Side-chain edits in a nanobody designed against a DUF6894 domain-containing protein

The surface covered by this nanobody combined helices, strands and loops of its target, a DUF6894 domain-containing protein from Alphaproteobacteria. It was rich in acidic side chains, interspersed with nonpolar ones such as leucine, valine and methionine. All structures and binding effects described here were computed, and none was measured.

Target sequence: MPRFFIDSDDGNLHVHDDEGQDFPDAESARRLATAMLPDMAREKVASGDPSTFLVQVRDEAGVTLYQGTLSFVGAWRDPAASA

Starting nanobody sequence: EVQLLESGGGLVQPGGSLRLSCAASGFFVLFYAMSWVRQAPGKGPEWVSGIQGLGGATYYADSVQGRFTISRDNSKNTLYLQMNSLRAEDTAVYYCARHRHYYDDGDLSLDDIRSRGQGTLVTVSS

This is the structural model for those sequences.
Amino acid sequence: MPRFFIDSDDGNLHVHDDEGQDFPDAESARRLATAMLPDMAREKVASGDPSTFLVQVRDEAGVTLYQGTLSFVGAWRDPAASA
Amino acid sequence: EVQLLESGGGLVQPGGSLRLSCAASGFFVLFYAMSWVRQAPGKGPEWVSGIQGLGGATYYADSVQGRFTISRDNSKNTLYLQMNSLRAEDTAVYYCARHRHYYDDGDLSLDDIRSRGQGTLVTVSS
Repeated sequence: MPRFFIDSDDGNLHVHDDEGQDFPDAESARRLATAMLPDMAREKVASGDPSTFLVQVRDEAGVTLYQGTLSFVGAWRDPAASA
Repeated sequence: EVQLLESGGGLVQPGGSLRLSCAASGFFVLFYAMSWVRQAPGKGPEWVSGIQGLGGATYYADSVQGRFTISRDNSKNTLYLQMNSLRAEDTAVYYCARHRHYYDDGDLSLDDIRSRGQGTLVTVSS
């Protein structure tokens, strides 16, 4: 099975995957990587702080095959400023 | 670089309590099964407790069931072991361990450990 490397970033910690994992194909690695985005968000979004989450899939040659980004921004509305 | 740093060990009397901490860096604890392993002087390693990534299912060796509680704080990237009702036989160096992957329903066995820290000593003595 080919090996892929999944890097991840939750806005505070960037993880470069030096170990990698074997997957049947790149689509399998991509599915796992994109599933990590909402899981990282679940851990941090409750704080209310703006957050950007990033994942990417690399092959053994170091080529980035896929990149995913998820961003959260929340704000209180000023009732007087909105109509 | 994967690093695991245990703390919170010390000397405690039988019946006492300690809370061990394991600060992780180089990976998100959320995505990995994690465990505590202990090694008493002159003995082989013994798996104590484990926690799965996501979902957070917890497991305990029979010798500590009901006395120890594993937990983790994903926002601080930290694993914990609350040890209550300590006994002399709990005396050991306690290691925090990371298993290979959470998405590959692997065992929480000693054979599945990919990384561990340098350990923190717990001594239970009157």

Residues were numbered sequentially along each chain, not by an antibody convention. In the starting model, the binder's first binding loop, CDR1, laid Phe28, Leu30 and Phe31 against the target. Leu54 in CDR2 touched target Asp39, and framework Asn74 hydrogen-bonded to target Glu43. From CDR3, Arg98 paired with target Glu19, while Tyr103 reached target Gln21 and Leu32. Each trial was built on, and compared with, the best design so far, called the working design.

Trial 1 concerned R98K with H101S, which were predicted to hurt binding. Binder Arg98 had formed a salt bridge with target Glu19, whereas His101 had only grazed target Gln21. Lysine keeps the positive charge but has less reach and fewer hydrogen-bond donors, which may have weakened the bridge. The variant could not be placed reliably, however, and both edits were dropped.

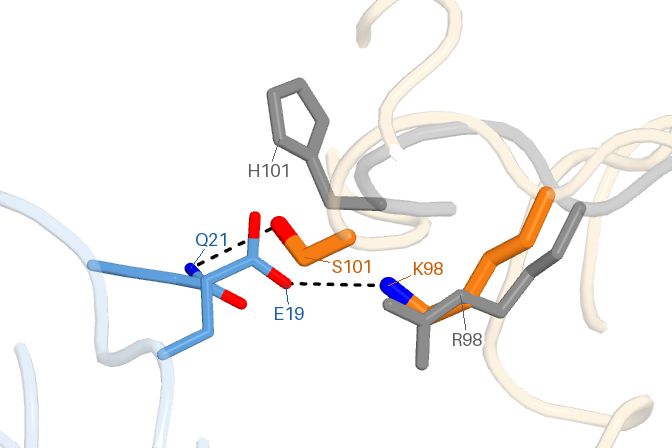
R98K and H101S beside target Glu19 and Gln21, with old side chains in gray, new ones in orange and target residues in blue. In every panel, a dashed line is a polar contact in that particular model; some don't hold up in repeat predictions, and the text doesn't count them.

For the F28L and Y102H variant of trial 2, the modelled interface bound worse. Binder Phe28 had rested against target Ser8, Asp10, Leu13, Val15 and Met40, while Tyr102 had no lasting contact. Leucine may have filled the phenylalanine's site less completely, although no dependable structure emerged to show this. Neither edit was kept.

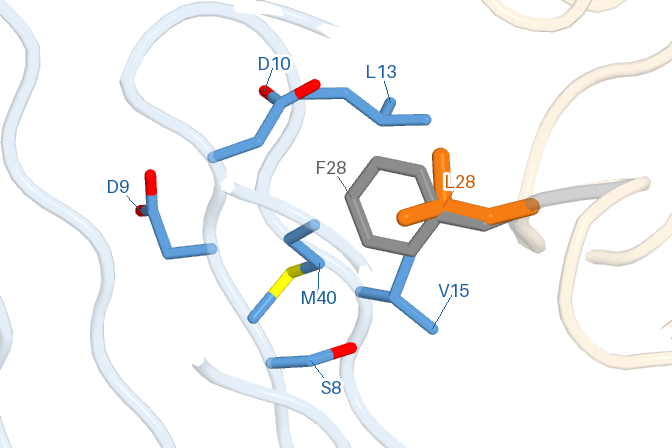
F28L laid onto the earlier pose, near target Ser8, Asp10, Leu13, Val15 and Met40.

Trial 3 examined G26T with Y32N, and the result was a large loss of predicted binding. Binder Gly26 and Tyr32 had merely brushed target Val15 and Glu19, respectively, and the variant's placement was uncertain. Such light contacts did not explain the loss; a change in the shape of CDR1 was one possibility.

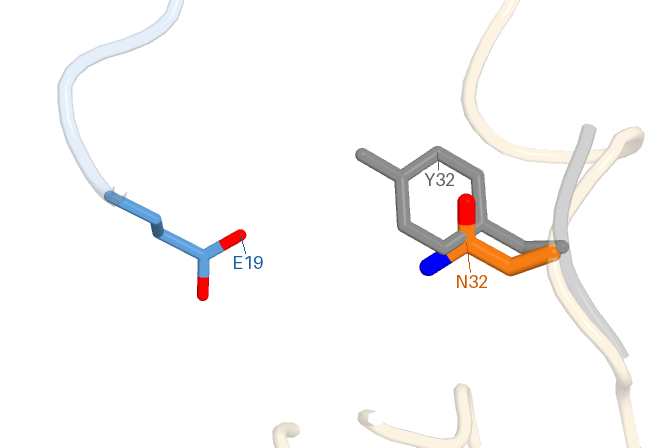
Y32N laid onto the earlier pose, beside target Glu19.

In trial 4, modelling suggested that F31W greatly hindered recognition of the target. Binder Phe31 had lain against the target's helical residues Met36, Asp39 and Met40. Tryptophan is also aromatic, but its larger double ring may not have fitted the same space. No reliable binding arrangement was found, and the starting sequence remained the working design.

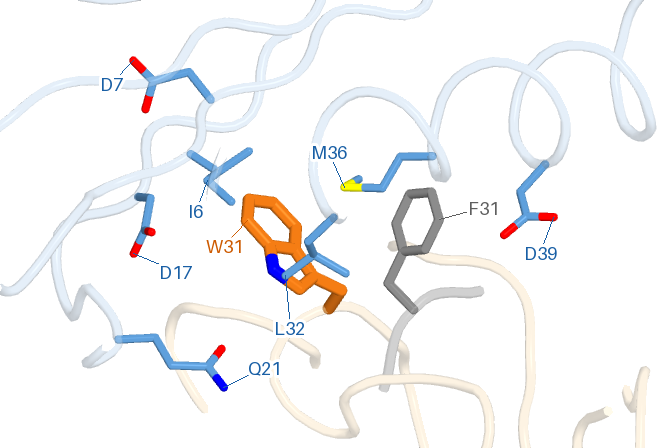
F31W among target Ile6, Asp17, Gln21, Leu32, Met36 and Asp39.

Carrying F28R in trial 5, the binder formed a far stronger predicted interaction than the working design. Arg28 kept the phenylalanine's contacts with target Ser8, Asp10, Leu13, Val15 and Met40. It added a salt bridge to target Asp10, along with hydrogen bonds to the target's Ser8 side chain and the backbone of Ser8 and Leu13. Arginine seemed to suit this mixed site because its hydrocarbon stem can lie against nonpolar groups while its charged tip donates hydrogen bonds, which a phenyl ring cannot do.

The binder also shifted. Its Glu1 backbone gained a hydrogen bond to target Asp18 and its Asn77 met target Leu13, while its Leu30 and Asn74 lost their packing against target Asp39 and Glu43, respectively. F28R was carried forward.

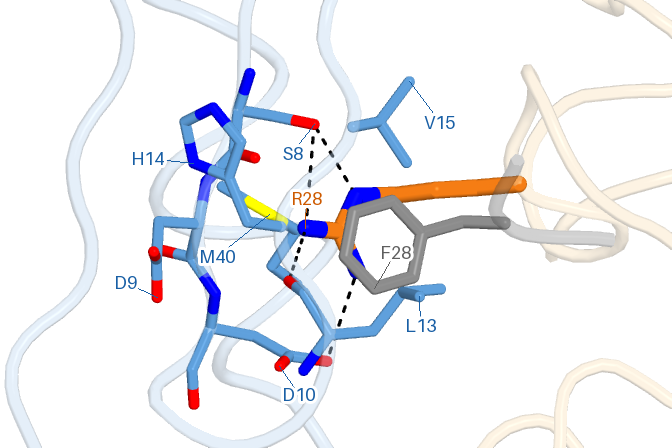
F28R with target Ser8, Asp10, Leu13, Val15 and Met40.

The R28H variant of trial 6 was expected to bind much less strongly. Binder His28 still hydrogen-bonded to target Ser8 and touched target Leu13 and Val15, but lost the salt bridge, the backbone hydrogen bonds and the remaining packing. Shorter and mostly neutral, histidine apparently could not span the site, so Arg28 stayed.

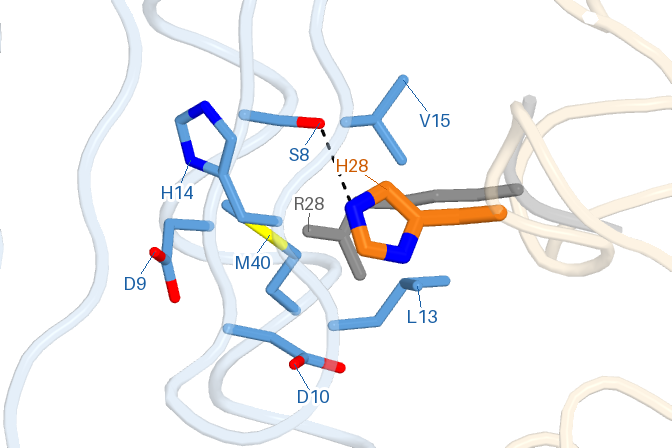
R28H with target Ser8, Asp10, Leu13, Val15 and Met40.

Trial 7 turned to F31Y with Y103D, which severely hurt computed binding. Binder Phe31 had covered target Met36, Asp39 and Met40, and Tyr103 had leaned on target Leu32. The variant gave no trustworthy pose and was set aside. Either a hydroxyl among methionines or a carboxylate facing an acidic surface could have been costly, but the trial did not separate them.

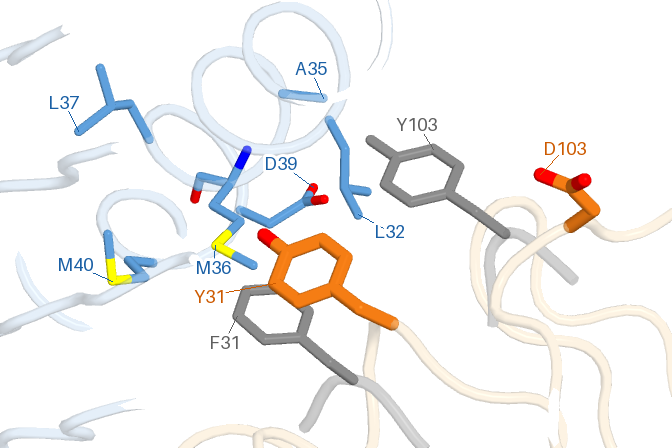
F31Y and Y103D near target Leu32, Ala35, Met36, Asp39 and Met40.

With R28P and F31Y in trial 8, the predicted interface bound far worse. Binder Pro28 touched target Val15 and Met36 but made none of arginine's polar bonds. In a shifted pose, binder Tyr31 lay against target Ile6, Leu32 and Met36, and binder Asn77 left target Leu13. Losing the arginine was a plausible cause, although proline's rigid backbone or the tyrosine could also have contributed.

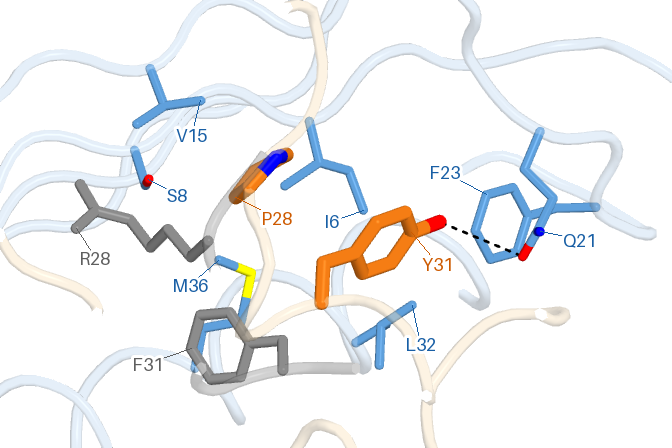
R28P and F31Y near target Ile6, Ser8, Val15, Leu32 and Met36.

Binding was examined for L30I with Y103I in trial 9, and the prediction was a large loss. Binder Leu30 had only skimmed target Asp39 and Met40, and Ile30 settled against that aspartate. Binder Ile103 lost the tyrosine's contact with target Leu32, which binder Tyr102 picked up as the pose moved. The exchange did not appear to compensate, perhaps because a short, branched side chain at position 103 could not reach the helix.

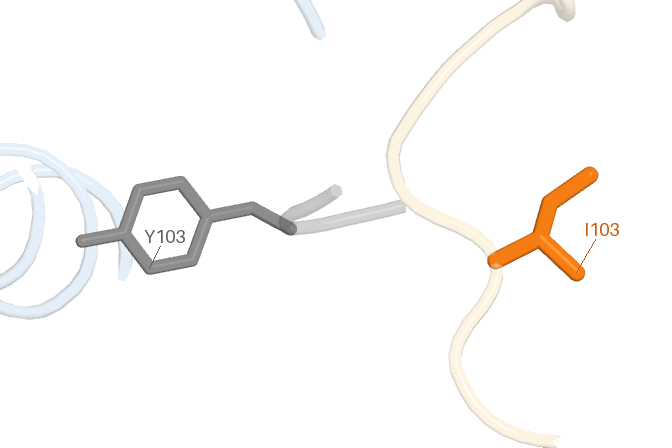
Y103I with the old binder laid onto the new pose and no target residue close enough to be drawn.

For trial 10, the model suggested that F27L with R28G strongly hindered recognition. Binder Phe27 had made only glancing contact with target Val15, whereas Arg28 had bonded to target Ser8, Asp10 and Leu13. Glycine has no side chain to replace those bonds, making it the likelier cause, though the variant's position on the target remained unresolved.

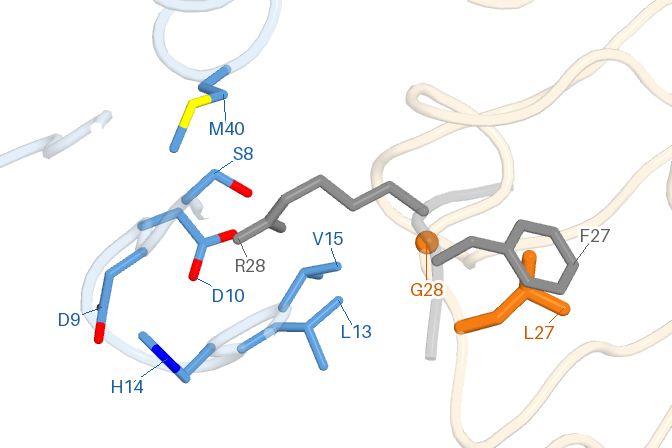
F27L and R28G near target Ser8, Asp10, Leu13, Val15 and Met40.

Carrying R28V and D104T in trial 11, the binder was predicted to interact far more weakly than the working design. Valine could supply neither the reach nor the charge that Arg28 had offered target Asp10, while binder Asp104 had scarcely met target Gln21. This again pointed toward position 28, but no convincing complex was available to confirm it.

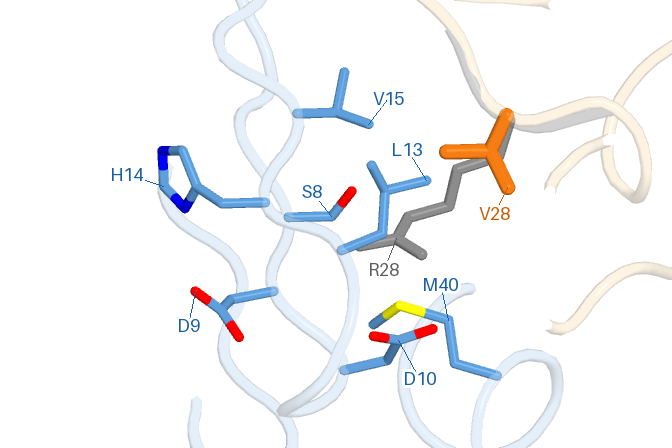
R28V laid onto the earlier pose, near target Ser8, Asp10, Leu13, Val15 and Met40.

The L30R and F31M variant of trial 12 was expected to bind less strongly. In place of leucine's light touch, binder Arg30 formed a salt bridge with target Asp39 and lay along target Leu32, Ala35 and Met36. Binder Met31 contacted target Ile6 and Met36, and its backbone hydrogen-bonded to target Gln21. The pose shifted, however, and despite further new contacts, binder Arg28 lost its packing on target Asp10 and its bond to the target's Ser8 backbone. The gains may have come at the expense of a better arrangement, and the edits were discarded.

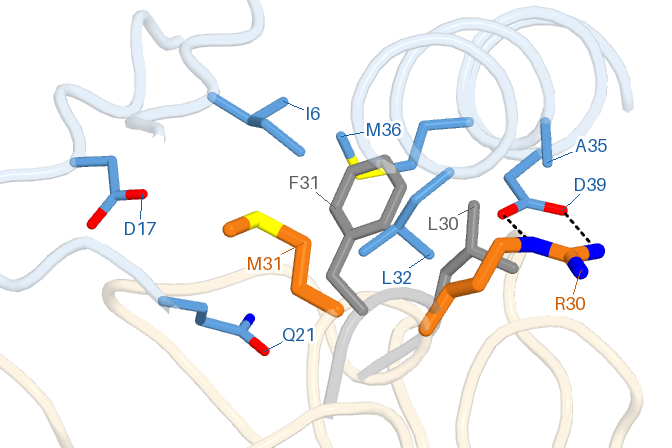
L30R and F31M with the old binder laid onto the new pose, near target Ile6, Gln21, Leu32, Met36 and Asp39.

Trial 13 combined L30Y with Y103D, which badly hurt predicted binding. The edits enlarged a binder residue that had sat lightly by target Asp39 and Met40, and removed the ring that had covered target Leu32. No secure pose was obtained. As in trial 7, binder Asp103 may have been repelled by the acidic surface, but it was never tested alone.

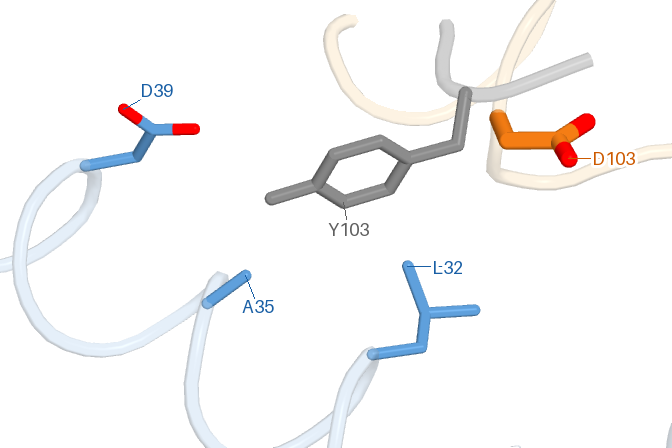
Y103D near target Leu32, Ala35 and Asp39.

For the H101Y and Y103L variant of trial 14, the computed interface bound far worse. In the working design, both His101 and Tyr103 had rested on target Leu32. Binder Tyr101 instead packed against target Gln21 and made a backbone hydrogen bond to it, while Leu103 found no stable partner. Elsewhere, binder Leu30 gained contact with target Met40, and binder Glu1 lost its bond to target Asp18. Withdrawing both side chains from target Leu32 may have accounted for the loss.

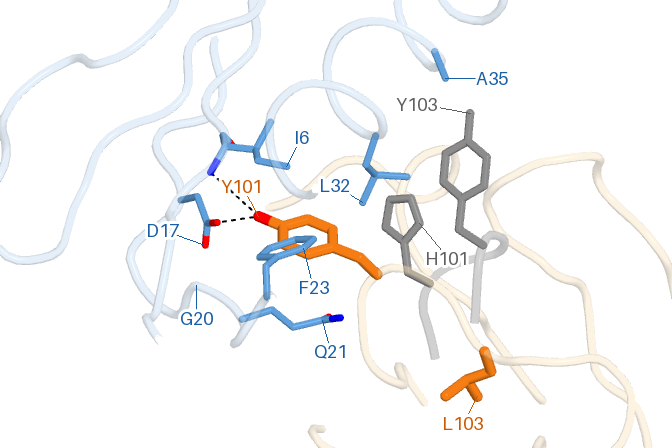
H101Y and Y103L near target Ile6, Asp17, Gln21, Leu32 and Ala35.

Trial 15 examined R28K, and the result was a large predicted loss relative to the working design. Lysine preserved the charge that had paired with target Asp10, yet the variant could not be positioned with confidence. Charge alone therefore seemed insufficient. Arginine's flat guanidinium group can donate hydrogen bonds across a broad edge, and probably linked target Ser8, Asp10 and Leu13 in a way that lysine's single amino group could not.

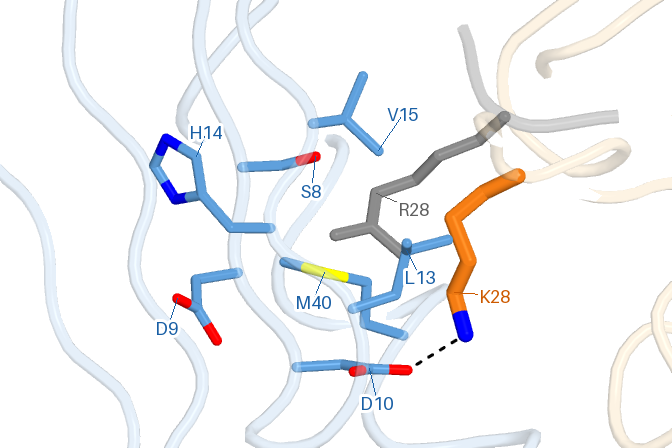
R28K with target Ser8, Asp10, Leu13, Val15 and Met40.

In trial 16, modelling suggested that L54Y hindered recognition. Binder Tyr54 kept leucine's contact with target Asp39 and added packing and a hydrogen bond to target Arg42. Binder Leu30 settled onto target Asp39, Met40 and Glu43, while binder Phe31 lost touch with that aspartate. These changes, mostly gains, did not explain the poorer outcome, and the edit was not kept.

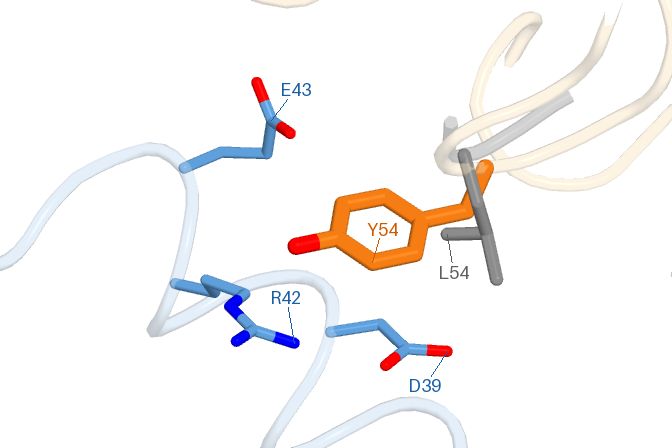
L54Y beside target Asp39, Arg42 and Glu43.

Carrying L54G and H101Y in trial 17, the binder formed a stronger predicted interaction than the working design. Gly54 gave up leucine's packing and only grazed target Asp39 and Arg42, while Tyr101 traded histidine's contact with target Leu32 for one with target Gln21. Binder Tyr102 gained a hydrogen bond to the backbone of target Ile6, and binder Leu30 closed onto target Asp39 and Met40. The links from binder Glu1 to target Asp18 and from binder Phe31 to target Asp39 were lost.

Less bulk in CDR2 may have eased the fit, or Tyr101 may have helped to seat CDR3 when, unlike in trial 14, Tyr103 was retained. Neither edit could be credited alone, and both were carried forward.

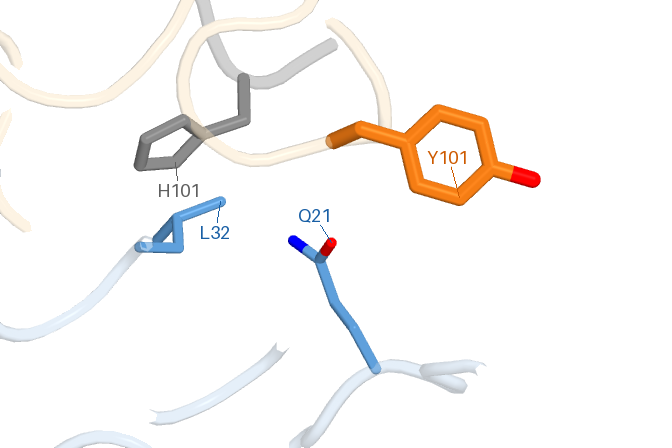
H101Y beside target Gln21 and Leu32.

The best design overall thus carried F28R, L54G and H101Y. It was predicted to bind far better than the starting nanobody, and its interface was modelled with confidence.

Final sequence: EVQLLESGGGLVQPGGSLRLSCAASGFRVLFYAMSWVRQAPGKGPEWVSGIQGGGGATYYADSVQGRFTISRDNSKNTLYLQMNSLRAEDTAVYYCARHRYYYDDGDLSLDDIRSRGQGTLVTVSS

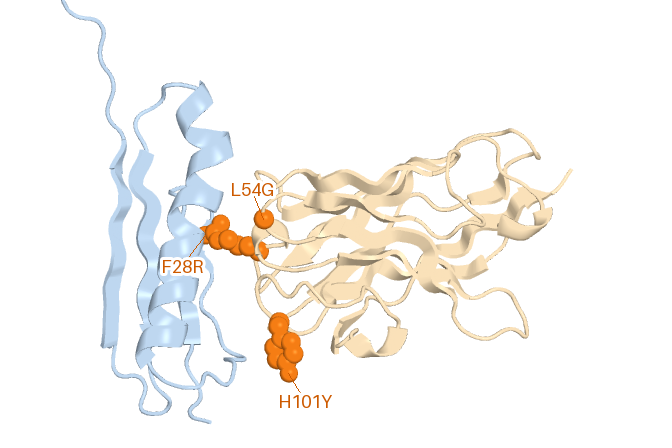
The whole final complex, with the target in pale blue, the binder in pale orange and the side chains that differ from the start as orange spheres.

Above all, the predictions favored arginine at binder position 28, where it combined nonpolar packing with hydrogen bonds to target Ser8 and Leu13 and a salt bridge to target Asp10. Nearby, they favored retaining binder Phe31 against target Met36 and Met40, with Leu30 alongside. In CDR3, the preferred design kept Arg98 opposite target Glu19 and presented a run of tyrosines, whose rings and hydroxyls suit a partly nonpolar, partly acidic surface. Tyr101 covered target Gln21, Tyr102 hydrogen-bonded to target Ile6 and Asp17, and Tyr103 to target Asp39, with the latter two also lying on target Leu32 and Met36. Framework residues Val2, Asn74, Ser75 and Asn77 completed the binder's contact surface.

The predictions disfavored every replacement tried for binder Arg28, even lysine, as well as tryptophan at position 31 and tyrosine at position 54, where the best design had glycine. On the weaker evidence of paired edits, they also argued against acidic or aliphatic replacements for Tyr103, and against gaining contacts elsewhere at the cost of loosening Arg28.